Q: How does a binder grip a surface where tryptophans, tyrosines and other greasy side chains sit among positively charged lysines and arginines? That is the problem at this site on a DUF5655 domain-containing protein from an unclassified Pontibacter.

The target sequence, possibly one domain of the protein: MADKTDDAIIEFFKGRESLLKLFRLLRQVIERNYSPEIKVSKTQISFGERYKYIWVWLPQMWVVKRPEGSLALTIVTGEKLSSDRIVESVQPKKGYWTHHMIIENEKGIDDQIEDLIKKSYDFYIERLGNNKQQRAKKKTSR

The starting design, a 66-residue minibinder: EEWEKLLKELPPENFALLFAFIMLVEQEDVSVEDVIELIRKQPLPPEEREKIIKFMKEYWKEEREQ

Co-folded model of the target and the binder:
């Protein structure tokens, strides 16, 4: 099963070996601290458990002005974040902010990125707690 | 792919929002139809909203057939 995911990752980066190398470094940094399932879709690679908390995608396929040799990294939080690393933030629904970052090389995977990833993971944990509270709305036992 | 053609016709300024909607559907707590309703509430020109809605329908159409 892990072999199928690794094959899908390789295919996602077909023809972009330097980006595959950069992705593998980013993956290693993520997996050092978290244990996500990785899913490859037609446009994105996601990391998550009950909810996804990290996405990697290739903006150069979709945005003419983005550097050819870069990765887009997206995280989510419940509030808008302020950081020099965030190139754009959007709120597709109330209380759900996506923050997009560009990673151009190995030096772009630094403590600042790891802190932003942790914020997304903290929000994931918060969502797990809130979801359980909503489903257990009525108290029954003492 | 038809969704690829639609994506290239959209203003690049909307791509962050577009991919945020894709990411919402991937959370599996919301449906494509739920996201379409959220798109209708966006402060965008109606023409742009309808293009994004058309893209979302095409993007997920082939995944459903898998």
């Amino acid at each position: 099963m892990a072999d199928k995911t690794d094959d899908a990752i390789i295919e996602f980066f077909k023809g972009r070996e330097s980006l595959l190398k950069l992705f593998r470094l980013l993956r290693q940094v993520i997996e050092r601290n978290y244990s996500p399932e990785i899913k490859v879709s037609k446009t994105q690679i996601s990391f998550g458990e009950r909810y996804k908390y990290i996405w990697v995608w290739l903006p150069q396929m979709w945005v003419v002005k983005r550097p050819e040799g870069s990765l887009a990294l997206t995280i989510v939080t419940g509030e808008k974040l302020s950081s020099d690393r965030i190139v754009e933030s959007v709120q597709p629904k109330k209380g759900y902010w996506t923050h997009h970052m560009i990673i151009e090389n190995e030096k772009g995977i630094d403590d600042q990125i790891e802190d932003l990833i942790k914020k997304s993971y903290d929000f994931y944990i918060e969502r797990l707690g809130n979801n359980k509270q909503q489903r257990a709305k009525k108290k029954t036992s003492r | 792919e038809e969704w690829e053609k639609l994506l290239k016709e959209l203003p690049p300024e909307n791509f962050a929002l577009l991919f945020a909607f894709i990411m919402l559907v991937e959370q599996e707590d919301v449906s494509v139809e739920d996201v379409i309703e959220l798109i209708r509430k966006q402060p965008l020109p109606p023409e742009e909203r309808e293009k994004i809605i058309k893209f979302m329908k095409e993007y997920w159409k082939e995944e459903r057939e898998q």

A: It has to bury nonpolar surface without stranding polar groups. Every structure here, and every gain, loss or tie, is computed rather than measured. The binder starts with its second helix across the site, flanked by contacts from the other three. Each mutant is built on and compared with the current lead, the best design so far.

Q: What is the net effect of L7->W/A20->I?

A: A large predicted loss. In the lead, L7 on helix 1 touches target W62, and A20 on helix 2 fits against target P92 and T98. The mutant cannot be placed reliably, so crowding by the larger side chains is only a guess.

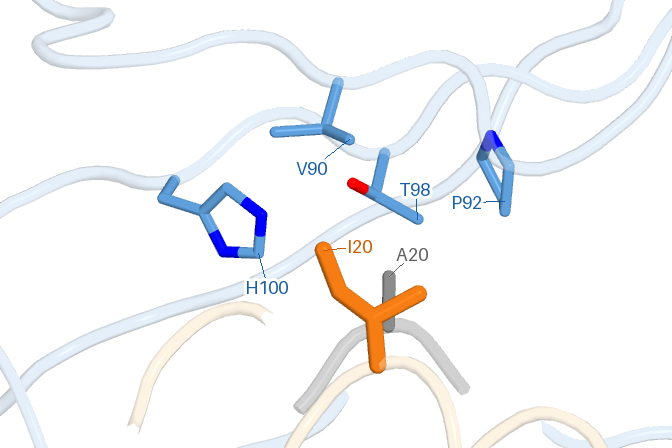
A20->I near target V90, P92, T98 and H100, with the old side chain gray, the new one orange and target residues blue. Here and below, any dashes link polar atoms that lie close in one sampled model; the discussion ignores those that don't recur across predictions.

Q: What verdict would you give L38->H?

A: Unfavourable; predicted binding goes down. This helix 3 position trades packing against target K93 for a hydrogen bond to the target's P92 backbone, and binder F15 leaves target W62. The new bond apparently does not repay the lost packing.

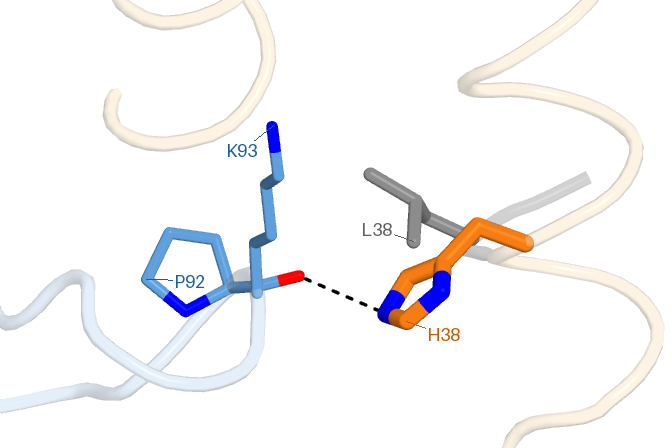
L38->H beside target P92 and K93.

Q: How does L7->I/L17->W alter recognition of the target?

A: Predicted recognition is about unchanged, so the lead stays. Binder I7 still touches target W62, and W17 on helix 2 extends from target V90 to Q91. Losses elsewhere, including binder F19 against target T43, may offset that.

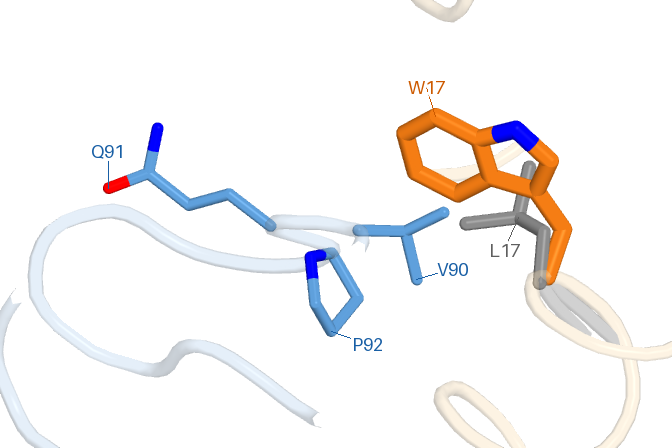
L17->W beside target V90, Q91 and P92.

Q: What would you expect Q27->D/Y59->L to do to binding strength?

A: Little or nothing, by prediction, and neither is kept. Binder D27 retains hydrogen bonds to target Y96 and the K52 backbone, adding a salt bridge with target R127. On helix 4, L59 gives up the tyrosine's packing and hydrogen bonds with target K42 and T43. The effects may cancel.

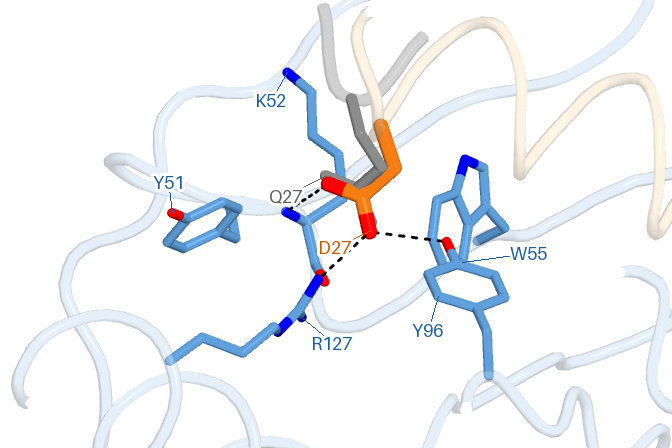
Q27->D among target K52, W55, Y96 and R127.

Q: Does F15->V/I22->W give the target a stronger partner?

A: No, a much weaker one in the prediction. Position 15 on helix 2 shifts from target W62 and V63 to W57 and W62, while position 22 still only grazes target Q44. Hydrogen bonds from binder E26 to target Q44 and binder Y59 to target K42 disappear, which may contribute.

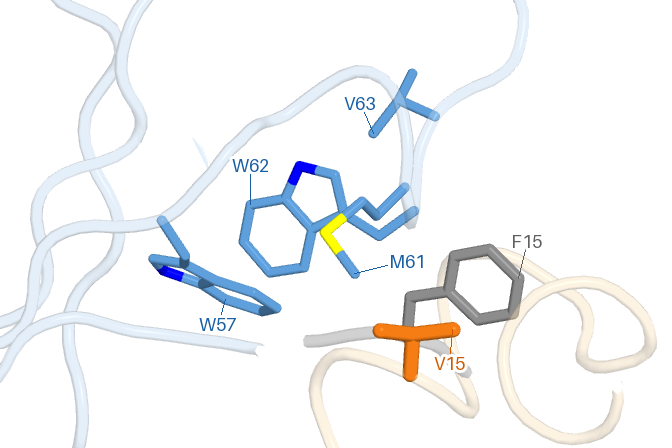
F15->V near target W57, W62 and V63.

Q: Is F15->K an improvement?

A: No, a predicted regression. The phenylalanine lies against target W62 and V63, whereas lysine finds no lasting partner, presumably leaving that nonpolar patch less covered.

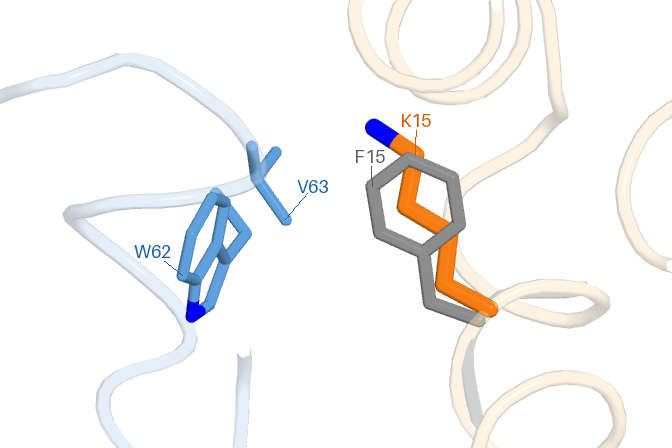
F15->K near target W62 and V63.

Q: What is the net effect of E26->D/Q27->G?

A: A predicted gain, making this the current lead. At the end of helix 2, E26 hydrogen-bonds to target Q44 and W55. The shorter D26 keeps the W55 bond and forms salt bridges with target K39 and K52. Binder G27 gives up the glutamine's contacts but bonds backbone to backbone with target K52, and binder E28 now reaches target Y96 and R127. Better charge pairing is a plausible cause, though neither mutation can be credited alone.

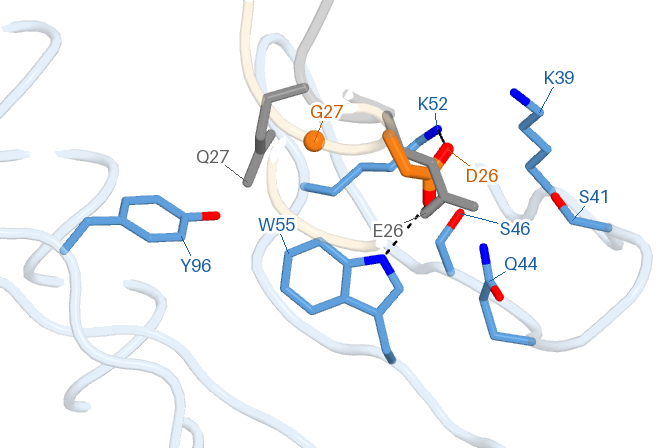
E26->D/Q27->G among target K39, Q44, K52, W55 and Y96.

Q: What is the verdict on E4->L/G27->V?

A: Unfavourable; modelled binding falls. Position 4 on helix 1 makes no lasting contact either way. Binder V27 nestles against target W55, V76, Y96 and R127, but the salt bridges from D26 to target K52 and E28 to target R127 break. The added bulk may disturb this polar network.

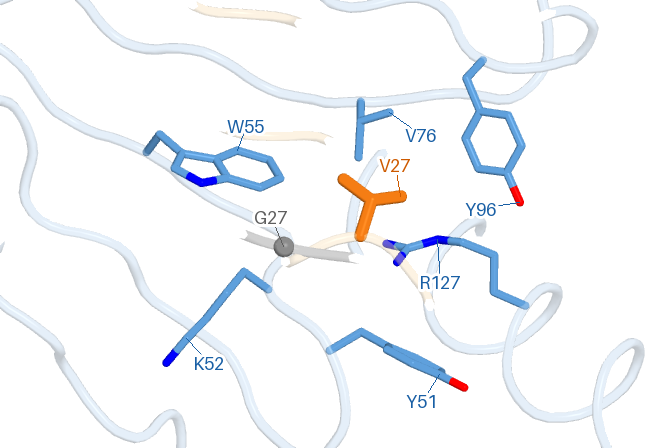
G27->V among target K52, W55, V76, Y96 and R127.

Q: How does L24->Q/L38->H affect recognition?

A: Predicted recognition worsens sharply. In the lead, L24 on helix 2 rests on the target loop bearing P92, K93 and Y96, and binder L38 also meets K93. With both leucines made polar, no reliable bound arrangement emerges to interpret.

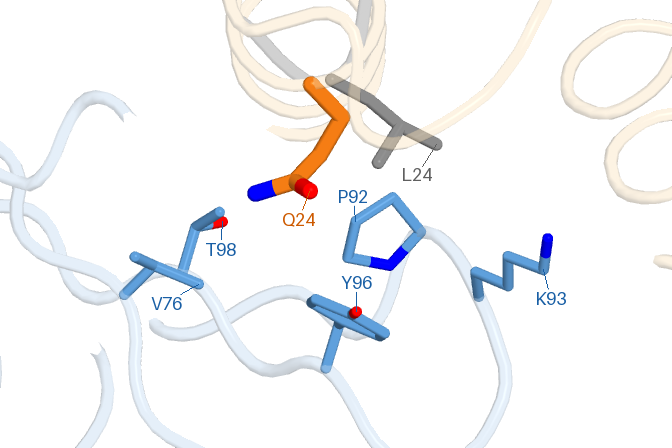
L24->Q near target V76, P92, K93, Y96 and T98.

Q: What would you expect from L24->Q alone?

A: Much weaker predicted binding. The glutamine still touches target P92 and hydrogen-bonds to K93, but loses the leucine's packing against target K93 and Y96. Nonpolar coverage seems to matter more here than a hydrogen bond.

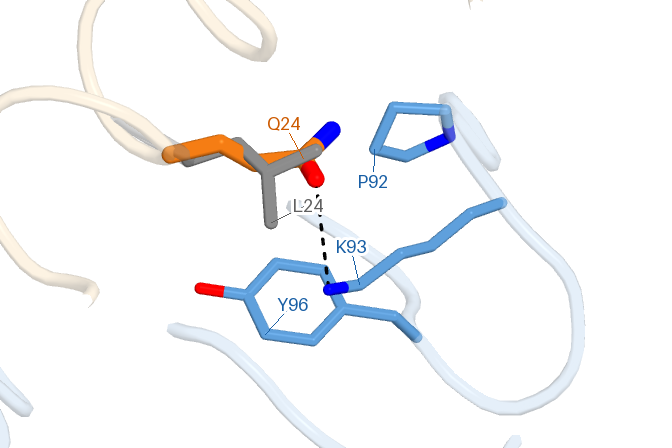
L24->Q beside target P92, K93 and Y96.

Q: Does L17->W/L38->V make a stronger partner than the current lead?

A: No, it is computed to be far weaker. Binder W17 adds packing and a hydrogen bond at target P92, but the shorter V38 loses target K93, and the bond from D26 to target W55 goes too. Since W17 appears in a neutral mutant earlier, suspicion falls on V38, without proof.

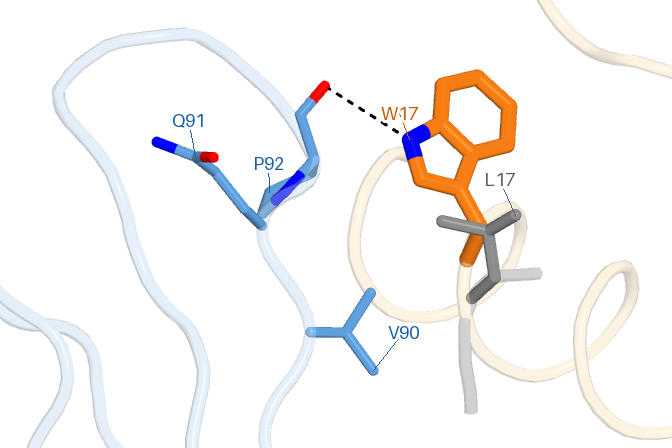
L17->W near target V90, Q91 and P92.

Q: Does F15->R represent an improvement?

A: Yes, a predicted improvement, and it joins D26 and G27 in the current lead. Arginine keeps contact with target W62, though not V63. Binder W3 and F19 gain target M61, and binder P12 gains target V64. Arginine's flat guanidinium group may suit a tryptophan ring better than lysine's amine does.

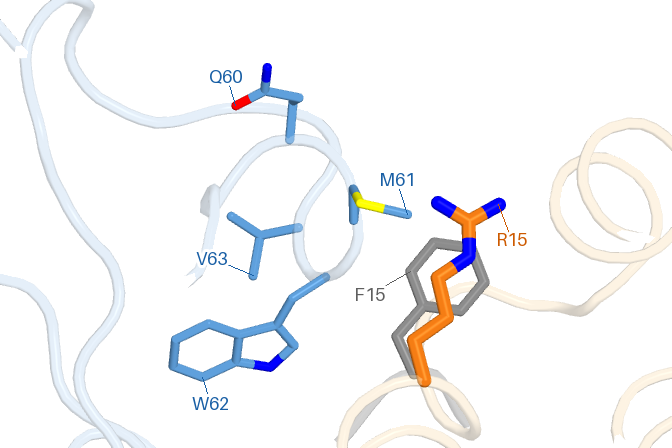
F15->R near target Q60, M61, W62 and V63.

Q: What is the net effect of L38->H on this lead?

A: A large computed loss. Histidine again swaps packing against target K93 for a hydrogen bond to the P92 backbone. Binder A16 also loses target E88 and H100, suggesting that the disturbance spreads to helix 2.

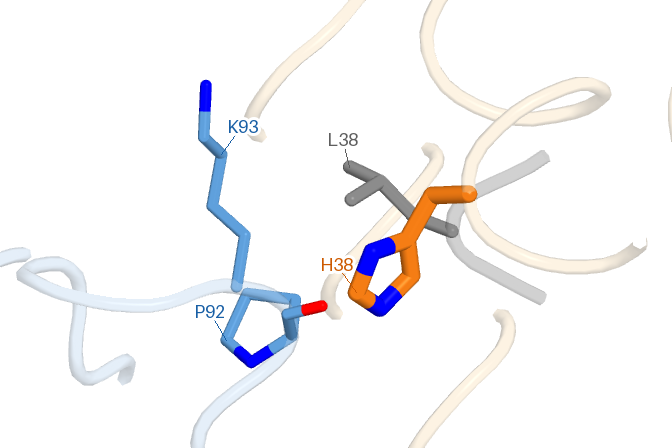
L38->H near target P92 and K93.

Q: How would you judge M23->A/L24->Q?

A: Unfavourable; expected binding drops. Binder M23 on helix 2 spans target W55, W57, T74 and H100, while alanine reaches only W55. Binder Q24 keeps the leucine's neighbours but is more polar. The contacts do not explain why this pair costs less than L24->Q alone does on the earlier lead.

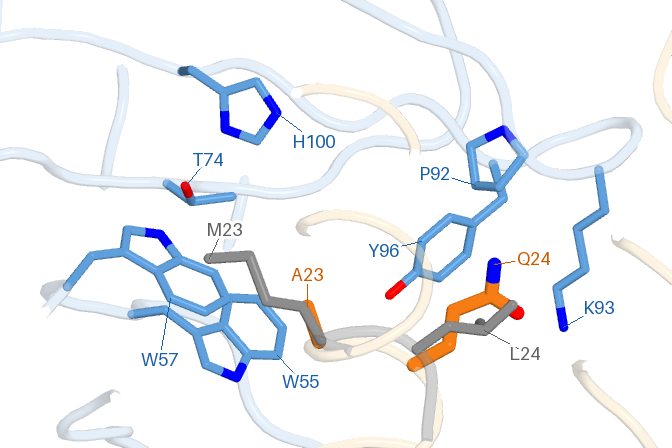
M23->A/L24->Q among target W55, W57, T74, P92, K93 and Y96.

Q: How does R15->K/G27->Q change recognition?

A: Modelled recognition becomes far worse. Binder K15 still touches target W62, and Q27 regains its original contacts. However, binder D26 loses a hydrogen bond to target S46, E28 leaves target Y96, and M23 leaves target H100. Either mutation could be responsible.

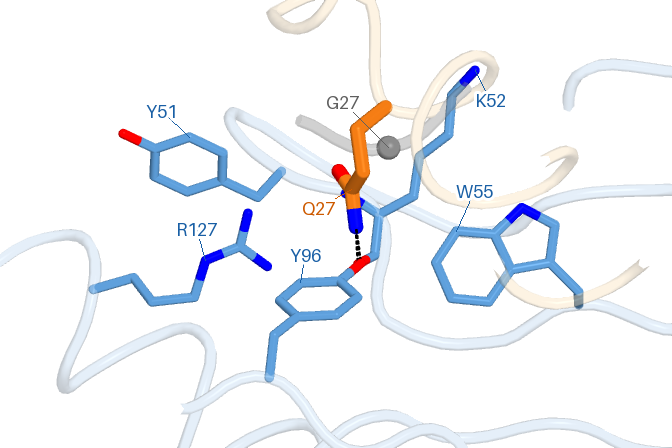
G27->Q among target K52, W55, Y96 and R127.

Q: What should F21->M/E28->D do to binding strength?

A: It is expected to weaken it greatly. Yet M21 on helix 2 still meets target P92, and D28 in the following loop keeps target Y96 and the R127 salt bridge, losing only packing against R127. The cost may lie further away, where binder R15 leaves target W62 and A16 leaves target E88 and H100.

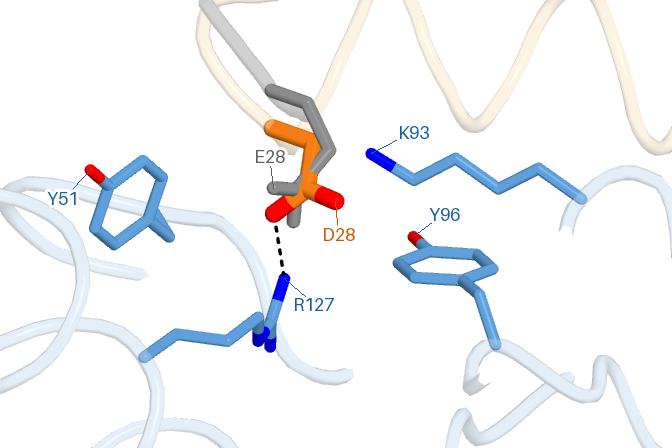
E28->D near target Y51, K93, Y96 and R127.

Q: Does A16->G/I22->V give the target a stronger partner?

A: Yes, a stronger one by prediction, and it becomes the current lead. On helix 2, G16 keeps the backbone hydrogen bond to target H100 but loses target E88, and V22, like the isoleucine, just brushes target Q44. Binder M23 also loses target H100. These contacts do not account for the gain.

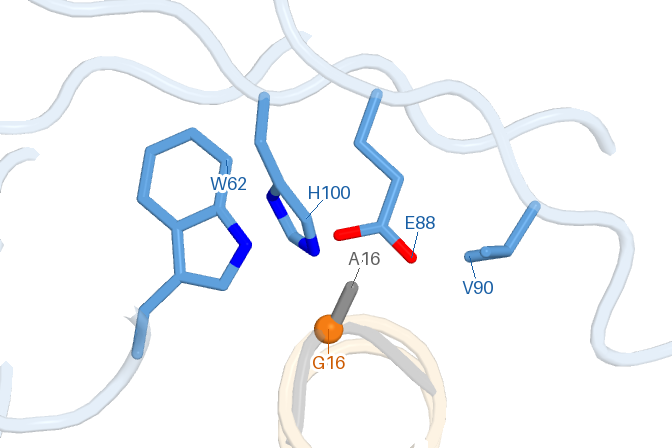
A16->G near target W62, E88, V90 and H100.

Q: Is L7->F/L38->T an improvement?

A: No, a large predicted regression. Binder position 7 still touches target M61, and position 38 still touches target K93, so the contacts offer little explanation. Phenylalanine's bulk or threonine's smaller, more polar surface could be at fault.

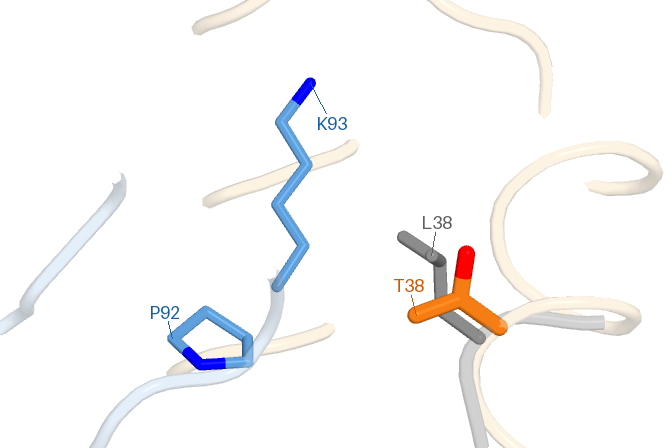
L38->T beside target P92 and K93.

Q: Which design comes out best overall?

A: The one carrying F15->R/A16->G/I22->V/E26->D/Q27->G. It is predicted to bind far better than the starting design, with a confidently modelled interface.

Its sequence: EEWEKLLKELPPENRGLLFAFVMLVDGEDVSVEDVIELIRKQPLPPEEREKIIKFMKEYWKEEREQ

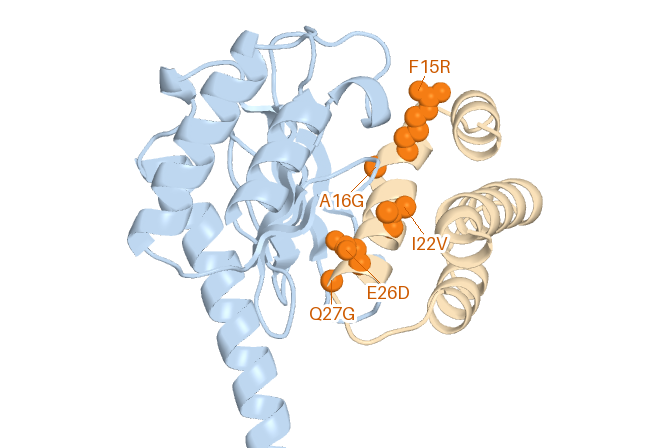
The whole final complex, with the target pale blue, the binder pale orange and side chains that differ from the start as orange spheres.

Q: So what does this target want from a binder?

A: The predictions favour a helix with a nonpolar middle and an acidic end. In the middle, binder F19 and M23 cover the region around target W55 and W57, while L17, A20, F21 and L24 line the target stretch from V90 to T98. Binder W3 and Y59 flank target K42 and T43. Single mutations support leucine at 24 and 38, against the target's K93 loop, and arginine at 15, against target W62.

At the acidic end, they favour D26 facing target K39 and K52, glycine at 27, and E28 reaching target R127. The binder's D26 and G27 are supported only as a pair, as are G16 and V22.

They disfavour glutamine at 24, histidine at 38 and lysine at 15. Less certainly, because other mutations accompany them, they also disfavour added bulk at 20 or in place of G27, and shorter side chains at 23, 28 or 38. Above all, they argue against trading leucine packing on the target's K93 loop for a hydrogen bond.